Nanobody design against a DUF3247 domain-containing protein

The target is a DUF3247 domain-containing protein from Xanthomonadaceae.

Target sequence: MQGSHQETRMSQQPPTLVTSRDAVAKIEHWITLLDDEAIVRVTRDSDVVEGVVAVRPTIEAFRNDAGEEGHNALLRLDAVEPRQTPQYVWLSDVRDIERLGTD

Starting nanobody, numbered sequentially along the chain: EVQLVESGGGTVQPGGSLRLSCEVSGTSLSDTAMGWDRQAPGKQRELVATILLNGELLYADSVKGRFAISRDKDKNTVYLEMNNLKPEDTAVYYCDVWEIDPERNTLTDSWGQGTQVTVSS

Backbone model:
Amino acid sequence: MQGSHQETRMSQQPPTLVTSRDAVAKIEHWITLLDDEAIVRVTRDSDVVEGVVAVRPTIEAFRNDAGEEGHNALLRLDAVEPRQTPQYVWLSDVRDIERLGTD
Amino acid sequence: EVQLVESGGGTVQPGGSLRLSCEVSGTSLSDTAMGWDRQAPGKQRELVATILLNGELLYADSVKGRFAISRDKDKNTVYLEMNNLKPEDTAVYYCDVWEIDPERNTLTDSWGQGTQVTVSS
């Protein structure tokens, strides 16, 4: 119960509260590439992940413990192979997105 | 090629109201993200309000409940209604649009000249 739900939701806390115009625009740009069921390669500073867009992400508001508000968007990538777990990517971490196809 | 013409700034007393306008040409507002930034002396430029591509509205915490962003598609114009103005709202306010082209994987940013808003007692 708690463990599995918390692990599924551990990627719900954003690494960054986005508050600048440039960062919001970049996240919106990424979202335009992330149609439902698109197959994408997502490049971050430390890795590259590939998968199928589960649902087009949306920008949401988040607050930290100090009550400061910012924004981010969470991308869920389903595995191409059915037995692998989905991956979660915060769009503030993304350097590039490449569309590989649609399924 | 995108041009933005801002207007509506001025000087008001605390508690006053202003309505900023930004007339946009050279692009369609239905295909762009748009918003208002501001920059006070000695401070970094900050986001004030944004109309996201999906139509949802995003505001800085400091202006929630006092400011309202809107657009008029027929006039290709973006507005910022500012109510209950405070001295800390004093800044140059900039209208901006960004054009997003997912097929070319490009993001193009355009800015207005800015309009001064001064709130003084």
């Amino acid at each position: 119960m708690q463990g599995s739900h918390q692990e599924t939701r551990m990627s719900q806390q954003p690494p960054t509260l986005v508050t600048s115009r440039d960062a919001v625009a970049k996240i919106e740009h990424w979202i335009t590439l992330l149609d439902d069921e698109a197959i994408v390669r997502v490049t971050r500073d430390s890795d590259v992940v590939e998968g199928v867009v589960a649902v087009r992400p949306t920008i949401e508001a988040f607050r930290n413990d100090a009550g400061e508000e910012g924004h981010n968007a969470l991308l869920r990538l389903d595995a191409v192979e059915p037995r692998q777990t989905p991956q979660y990517v915060w769009l503030s971490d993304v350097r590039d997105i490449e569309r590989l196809g649609t399924d | 090629e995108v041009q933005l013409v801002e207007s509506g700034g001025g000087t008001v007393q605390p508690g006053g109201s202003l309505r900023l306008s930004c007339e946009v040409s050279g692009t369609s507002l239905s295909d762009t993200a748009m918003g208002w930034d501001r920059q006070a002396p000695g401070k970094q430029r900050e986001l004030v309000a944004t109309i996201l591509l999906n139509g949802e509205l995003l505001y800085a915490d400091s202006v929630k409940g006092r400011f309202a962003i809107s657009r008029d598609k027929d006039k290709n114009t973006v507005y910022l209604e500012m109510n209950n103005l405070k001295p800390e709202d004093t800044a140059v306010y900039y209208c901006d649009v960004w054009e997003i082209d997912p097929e070319r994987n490009t993001l193009t940013d355009s800015w207005g000249q800015g309009t001064q808003v001064t709130v003084s007692s």

All structures and binding outcomes here are computational estimates, and none has been measured.

Trial 1. What does E56R, a charge reversal in the binder's CDR2, do to the starting design?

Prediction: The variant is expected to bind about as well as its parent, the best design so far. E56 has no lasting contact with the target, whereas arginine forms a salt bridge with target E60 and a hydrogen bond to the backbone of target I59. Binder W98 also gains contacts with target V24 and E28. These additions bring no clear benefit, so E56 stays.

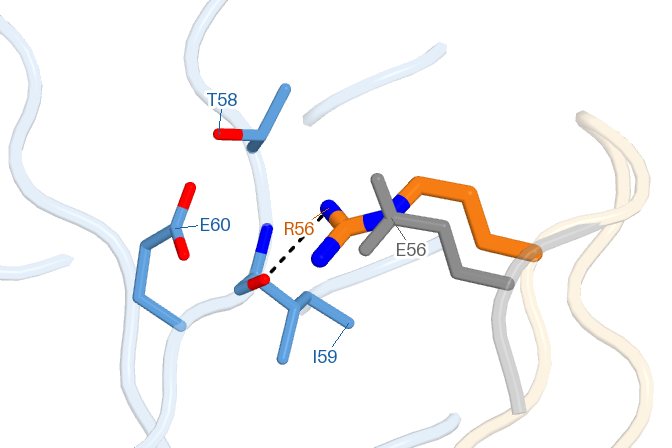
E56R beside target T58, I59 and E60, with the old side chain in gray, the new one in orange and target residues in blue, as in all close-ups. These views use one predicted model apiece and draw its polar contacts as dashes; the text follows the consensus of the predictions, so the two can differ.

Trial 2. How does P102K, in CDR3, compare with the parent?

Prediction: Expected binding is essentially unchanged. Proline rests against T32 on a target helix, and lysine does the same. The long hydrocarbon stem of lysine can probably supply the contact that the ring provides. P102 is retained.

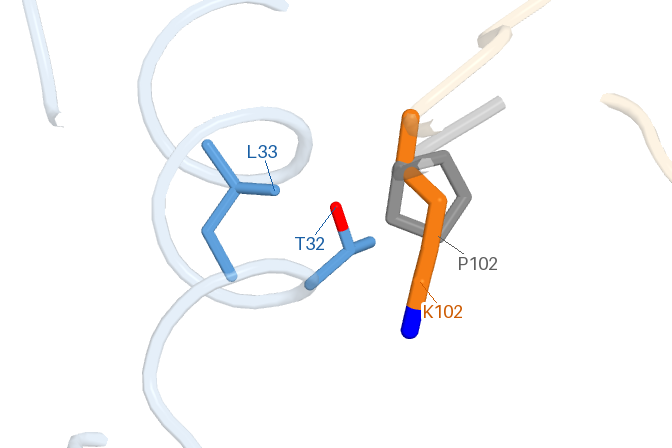
P102K with target T32 and L33.

Trial 3. What happens with A33K, which places a long, positive side chain in CDR1?

Prediction: This design is expected to be a much weaker binder. The parent's alanine only grazes target E28. Although lysine could in principle pair with that glutamate, the variant has no reliably modelled binding arrangement. There may be too little room for such a long side chain, and the substitution is dropped.

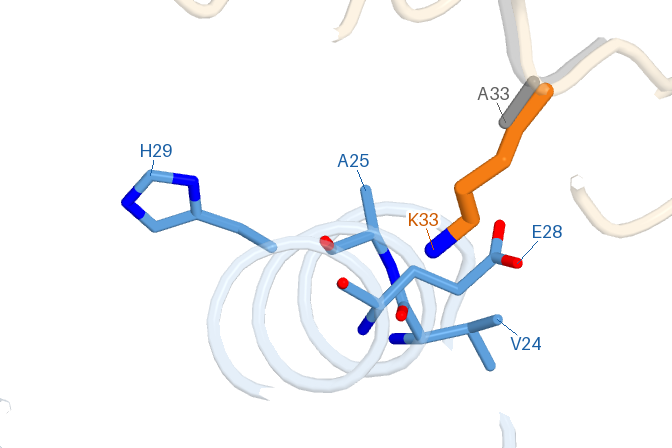
A33K laid onto the parent's pose, with target V24, A25, E28 and H29.

Trial 4. What is the effect of N105Y, an amide exchanged for an aromatic ring in CDR3?

Prediction: A much weaker binder is expected. N105 hydrogen-bonds to H29 on the target helix, while the tyrosine variant cannot be placed on the target with confidence. Tyrosine can form hydrogen bonds too, but its hydroxyl lies farther out on a bulky ring, which probably suits this spot poorly. N105 stays.

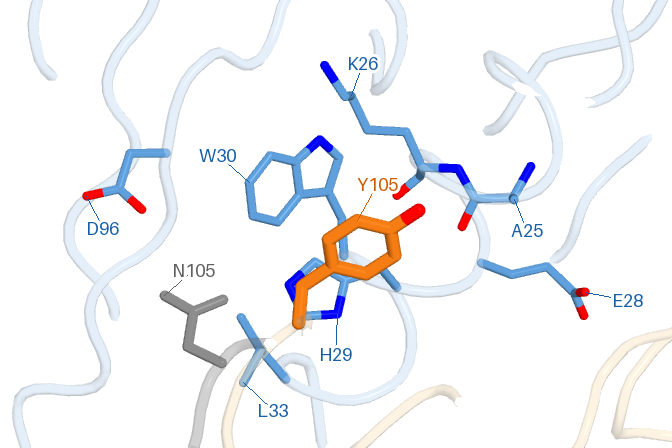
N105Y laid onto the parent's pose, with target A25, K26, E28, H29, W30, L33 and D96.

Trial 5. How does the design respond to D109L, which makes an acidic CDR3 position hydrophobic?

Prediction: The variant is expected to bind much more weakly. D109 makes no steady contact with the target, yet with leucine the model finds no convincing complex, so direct contacts do not explain the result. The negative charge may matter near target R21, or a polar residue may help CDR3 hold its shape. Leucine is set aside.

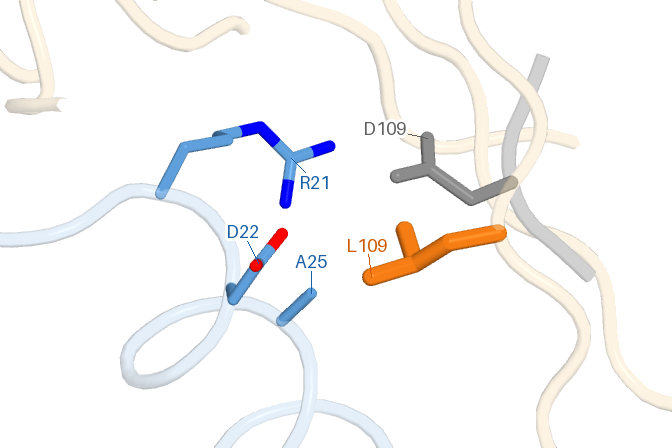
D109L with target R21, D22 and A25.

Trial 6. What follows from A33Y, an aromatic residue in CDR1?

Prediction: Here the expectation is a far weaker binder. Alanine's light touch on target E28 gives way to a complex that cannot be modelled reliably. Lysine and tyrosine differ in charge and shape but are both large, which points to crowding at this position. The parent is unchanged.

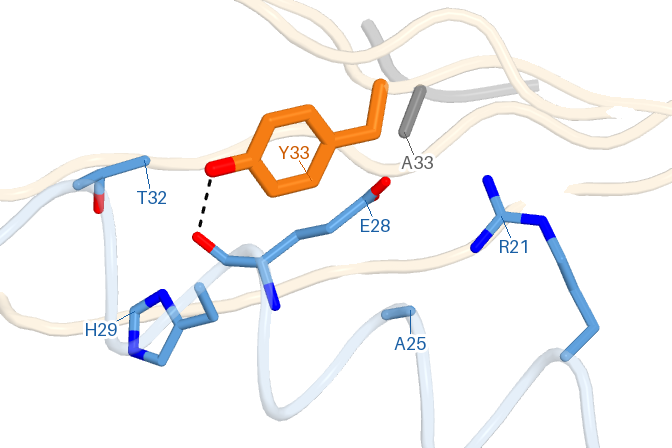
A33Y with target R21, A25, E28, H29 and T32.

Trial 7. What does L52Q, a polar side chain in place of a CDR2 leucine, do?

Prediction: It is expected to make the nanobody a much weaker binder. L52 lies against target E28 and I59, spanning a helix and a loop. With glutamine, the placement of the binder becomes uncertain. An amide is probably a poor partner for the hydrocarbon of I59 and the stem of E28, and leucine stays.

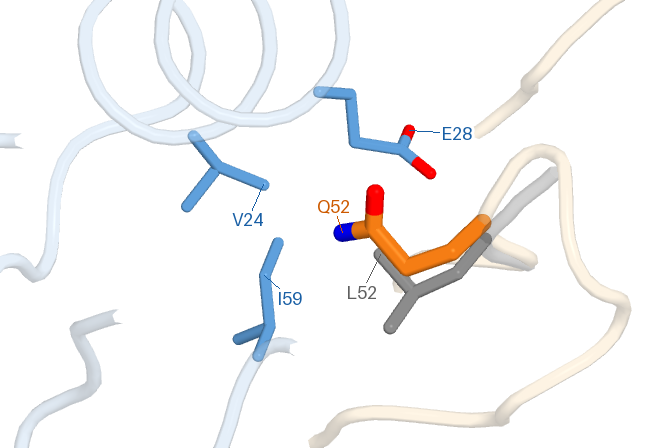
L52Q laid onto the parent's pose, with target V24, E28 and I59.

Trial 8. How does I100D, which adds a negative charge to CDR3, fare?

Prediction: Much weaker binding is expected. I100 sits against target E28, H29 and T32, and the aspartate variant yields no dependable complex. Aspartate offers less nonpolar surface and would bring a like charge toward E28, either of which could explain the loss. I100 is kept.

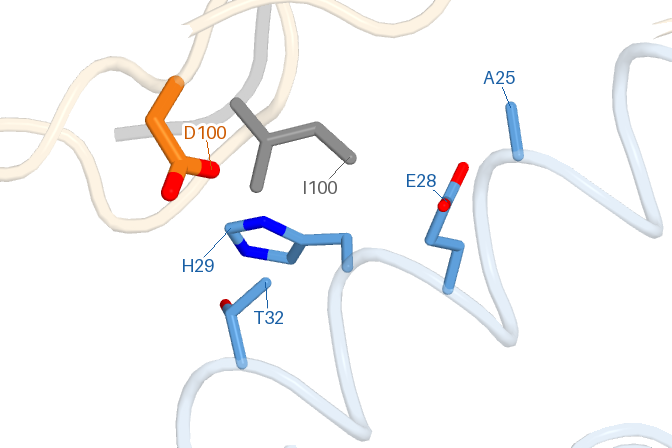
I100D with target A25, E28, H29 and T32.

Trial 9. What comes of D109E, which lengthens a CDR3 side chain by one carbon?

Prediction: The variant is expected to be a stronger binder. Neither aspartate nor glutamate contacts the target consistently, so no specific bond accounts for the gain. Taken with D109L, the result suggests that an acidic residue suits this position, perhaps through longer-range attraction to target R21 or an effect on the loop. The design carrying D109E becomes the parent.

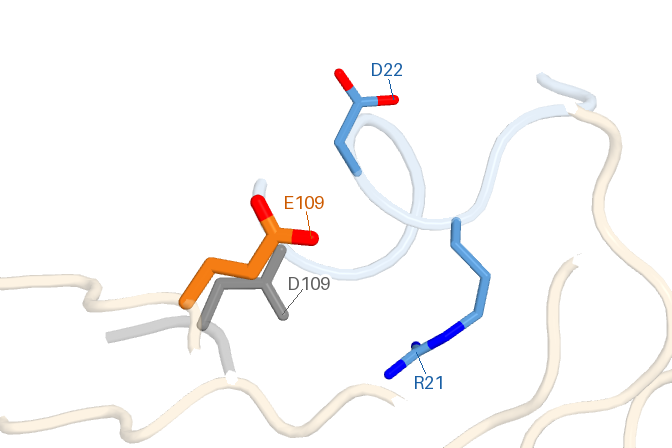
D109E with target R21 and D22.

Trial 10. What does T50Y, in CDR2, do to this parent?

Prediction: The result is expected to be a much weaker binder. In the parent, T50 touches target R21 and hydrogen-bonds to it. Tyrosine also has a hydroxyl, but the variant settles into no credible position on the target. Its ring probably takes up space that the arginine needs, and T50 stays.

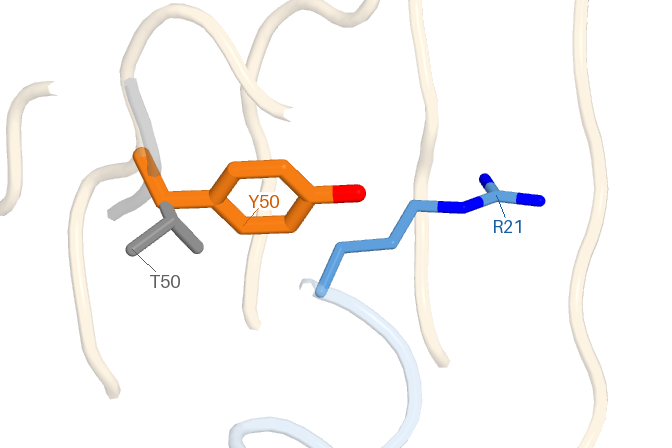
T50Y with target R21.

Trial 11. How does T106N, one polar CDR3 residue for another, compare?

Prediction: This variant is expected to be a weaker binder. Threonine and asparagine both just brush target H29. Elsewhere, binder L47 gains a backbone-to-backbone hydrogen bond with target T19 and a contact with V24, and binder D96 comes to rest against target R21. These contacts do not explain the decline, which may arise within the loop. The substitution is not kept.

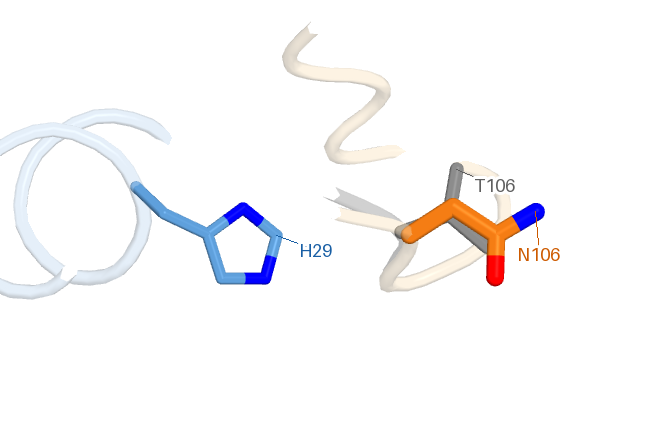
T106N with target H29.

Trial 12. What is the effect of A33S, which adds a hydroxyl in CDR1?

Prediction: A stronger binder is expected. In the current parent, A33 forms a backbone hydrogen bond with target R21. Serine keeps it and adds hydrogen bonds to target R21 and E28. Unlike lysine or tyrosine, it seems small enough to fit while serving both charged neighbors.

Other contacts shift as well. Binder D96 now lies against target R21, while the hydrogen bonds from binder T50 to target R21 and from binder N105 to target D96 disappear, as does the contact of binder I100 with target T32. A33S is carried forward, making the parent A33S+D109E.

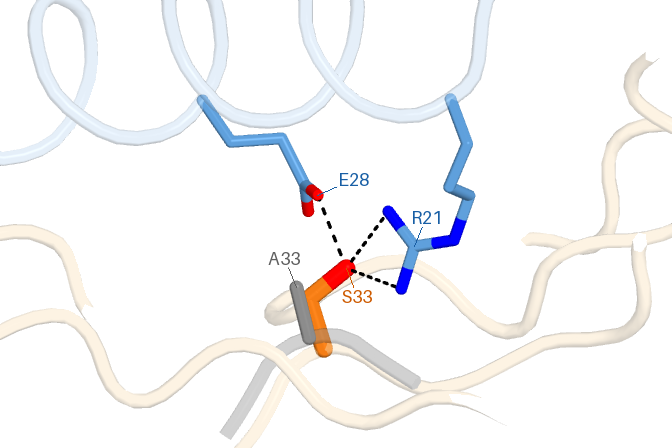
A33S with target R21 and E28.

Trial 13. What happens with T50N, which puts an amide in CDR2?

Prediction: The variant is expected to be about as strong a binder as the parent. T50 now touches target R21 without a hydrogen bond, and asparagine keeps the contact and adds one. Binder L47 gains a backbone hydrogen bond with target T19, and binder D96 trades its close packing on target R21 for a backbone hydrogen bond. Set beside T50Y, this suggests that compact size matters more here than an extra bond. T50 is retained.

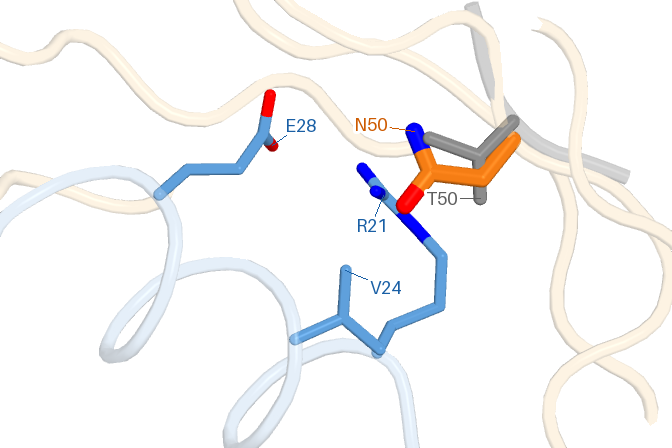
T50N with target R21, V24 and E28.

Trial 14. How does L52N, in CDR2, affect the design?

Prediction: It is expected to be a far weaker binder. The parent's leucine contacts target E28 and I59, but with asparagine no trustworthy arrangement emerges. Asparagine branches at the same point as leucine, so its failure, alongside that of glutamine, suggests a need for nonpolar character. L52 stays.

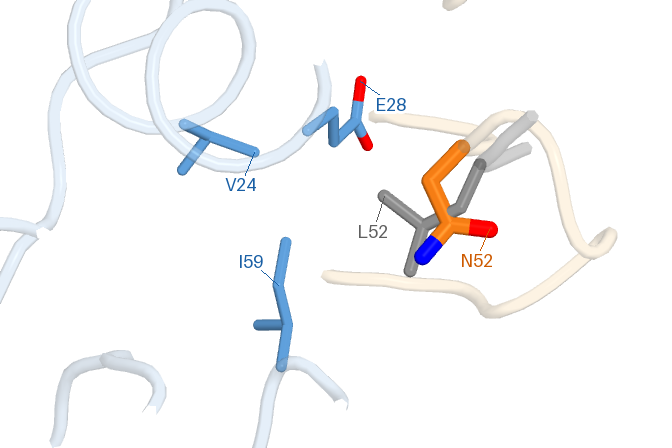
L52N laid onto the parent's pose, with target V24, E28 and I59.

Trial 15. What does W98F, a smaller aromatic residue in CDR3, do?

Prediction: Little change in binding is expected. Phenylalanine lies against target R21, D22 and A25, just as tryptophan does, and binder I100 regains its contact with target T32. A single ring appears sufficient to cover this part of the helix, with no evident need for the indole nitrogen. With no clear gain, W98 remains.

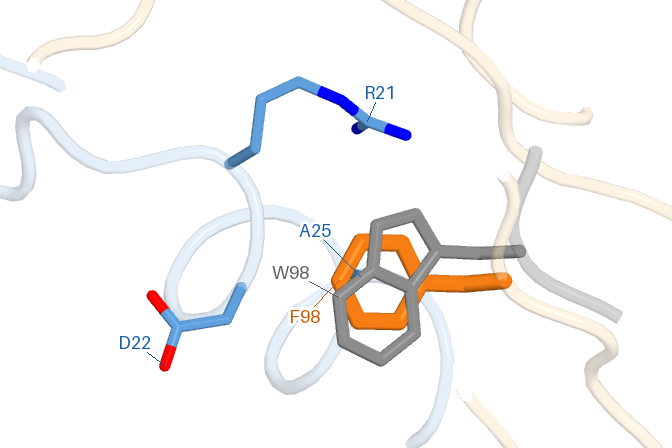
W98F with target R21, D22 and A25.

Trial 16. What follows from T106V, which swaps a hydroxyl for a methyl group in CDR3?

Prediction: The valine variant is expected to be a weaker binder. Like threonine, valine makes only glancing contact with target H29, so the contacts again offer no explanation. Asparagine is polar and valine has threonine's shape, yet neither matches it. The loop may favor having both features together, and T106 is kept.

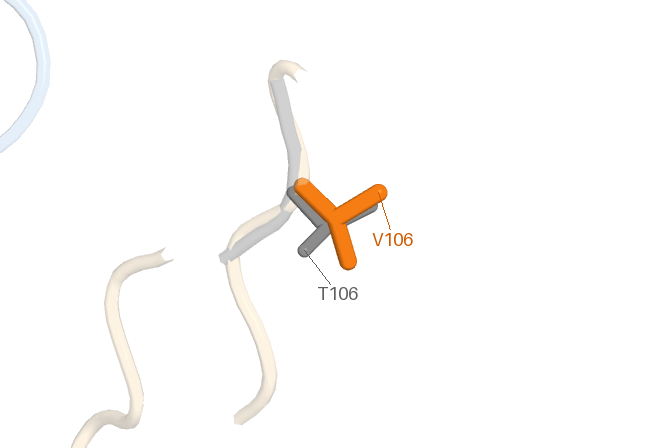
T106V, with no target residue close enough to be drawn.

Trial 17. How does the design fare with D96F, in the binder's CDR3?

Prediction: A much weaker binder is the expected outcome. Binder D96 rests against target R21 and forms a salt bridge with it, whereas the phenylalanine variant gives no reliable complex. Aromatic rings can stack on arginine, but here the lost charge, the added bulk or both appear to outweigh that possibility. Aspartate stays.

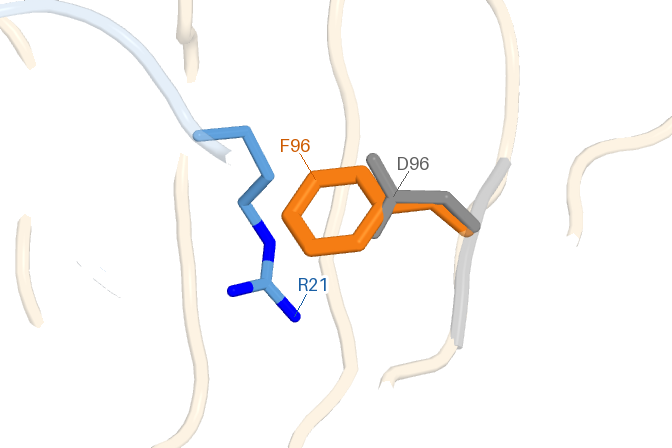
Binder D96F laid onto the parent's pose, with target R21.

Trial 18. What about D96Y at the same binder position?

Prediction: This too is expected to bind far more weakly. Tyrosine cannot reproduce the aspartate's salt bridge to target R21, and the binding arrangement is again uncertain. Adding a hydroxyl to the ring does not help, which supports a preference for a small acid, although these two trials cannot separate charge from size. The parent stands.

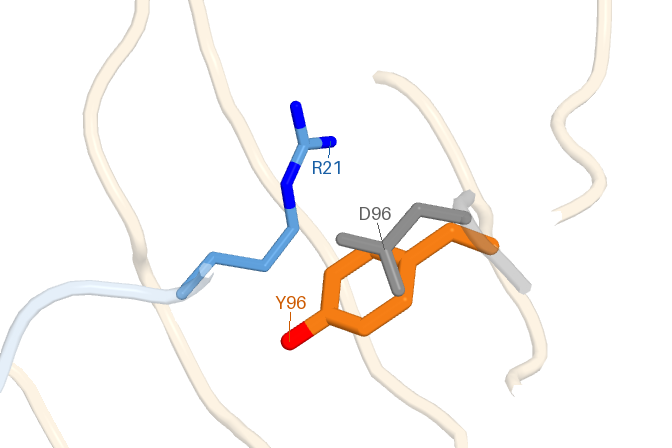
Binder D96Y with target R21.

Trial 19. What is the effect of L52I, an exchange of isomers in CDR2?

Prediction: Isoleucine is expected to give a weaker binder, though the loss is smaller than with either amide. It keeps leucine's contact with target E28 but loses the one with I59. Binder L58 also loses contact with target V24, while binder L47 gains it, along with a backbone hydrogen bond to target T19. Nonpolar character seems to preserve the complex, but leucine's branching appears better suited to reaching I59. L52 is retained.

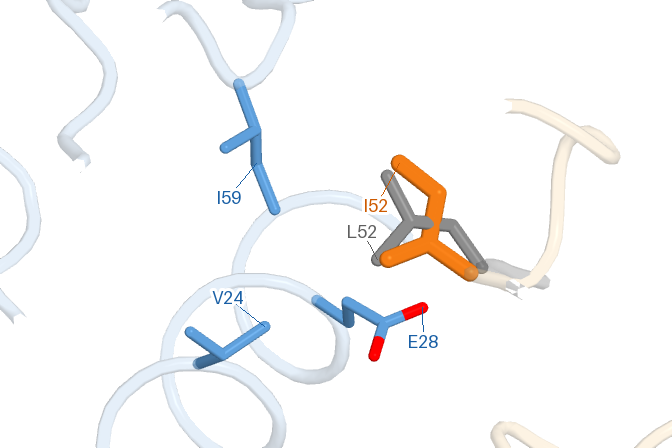
L52I with target V24, E28 and I59.

The best design overall is A33S+D109E. It is expected to be a much stronger binder than the starting nanobody, and its interface is predicted with moderate confidence.

Final sequence: EVQLVESGGGTVQPGGSLRLSCEVSGTSLSDTSMGWDRQAPGKQRELVATILLNGELLYADSVKGRFAISRDKDKNTVYLEMNNLKPEDTAVYYCDVWEIDPERNTLTESWGQGTQVTVSS

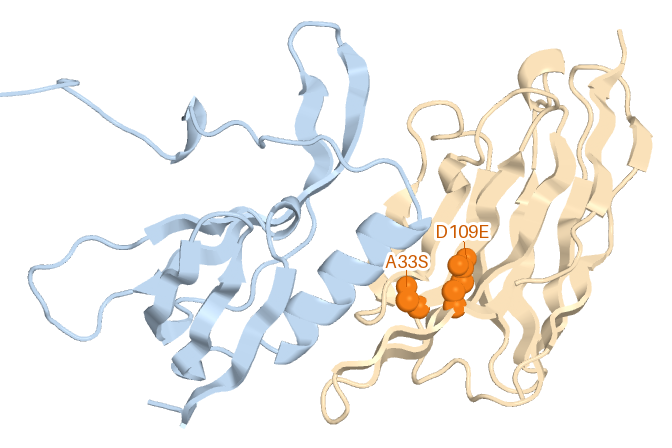
The whole final complex, with the target in pale blue, the binder in pale orange and the side chains that differ from the start as orange spheres.

The predictions favor a binder that surrounds target R21 with closely fitting side chains. That means an acid at binder position 96 for the salt bridge, threonine or asparagine at 50, and serine at 33 to hydrogen-bond to both R21 and E28. Framework residues D37 and L47 also touch R21, though neither is varied here.

Along the rest of the target helix, the predictions favor an aromatic ring at binder position 98 over D22 and A25, a nonpolar isoleucine at 100 against E28 and H29, and asparagine at 105 to hydrogen-bond to H29. Leucine at 52 links target E28 with I59. Glutamate at 109 and threonine at 106 are preferred despite having little direct contact, while 56 and 102 tolerate the positive residues tried. Binder L53, L58 and L107 add further contacts, and framework D61 and K64 form salt bridges with target R63 and E69, respectively, but their importance is untested.

The predictions argue against bulky side chains at binder positions 33, 50, 96 and 105, amides at 52, an acid at 100 and leucine at 109. Extra contacts alone are a poor guide, since several variants gain them without any improvement in predicted binding.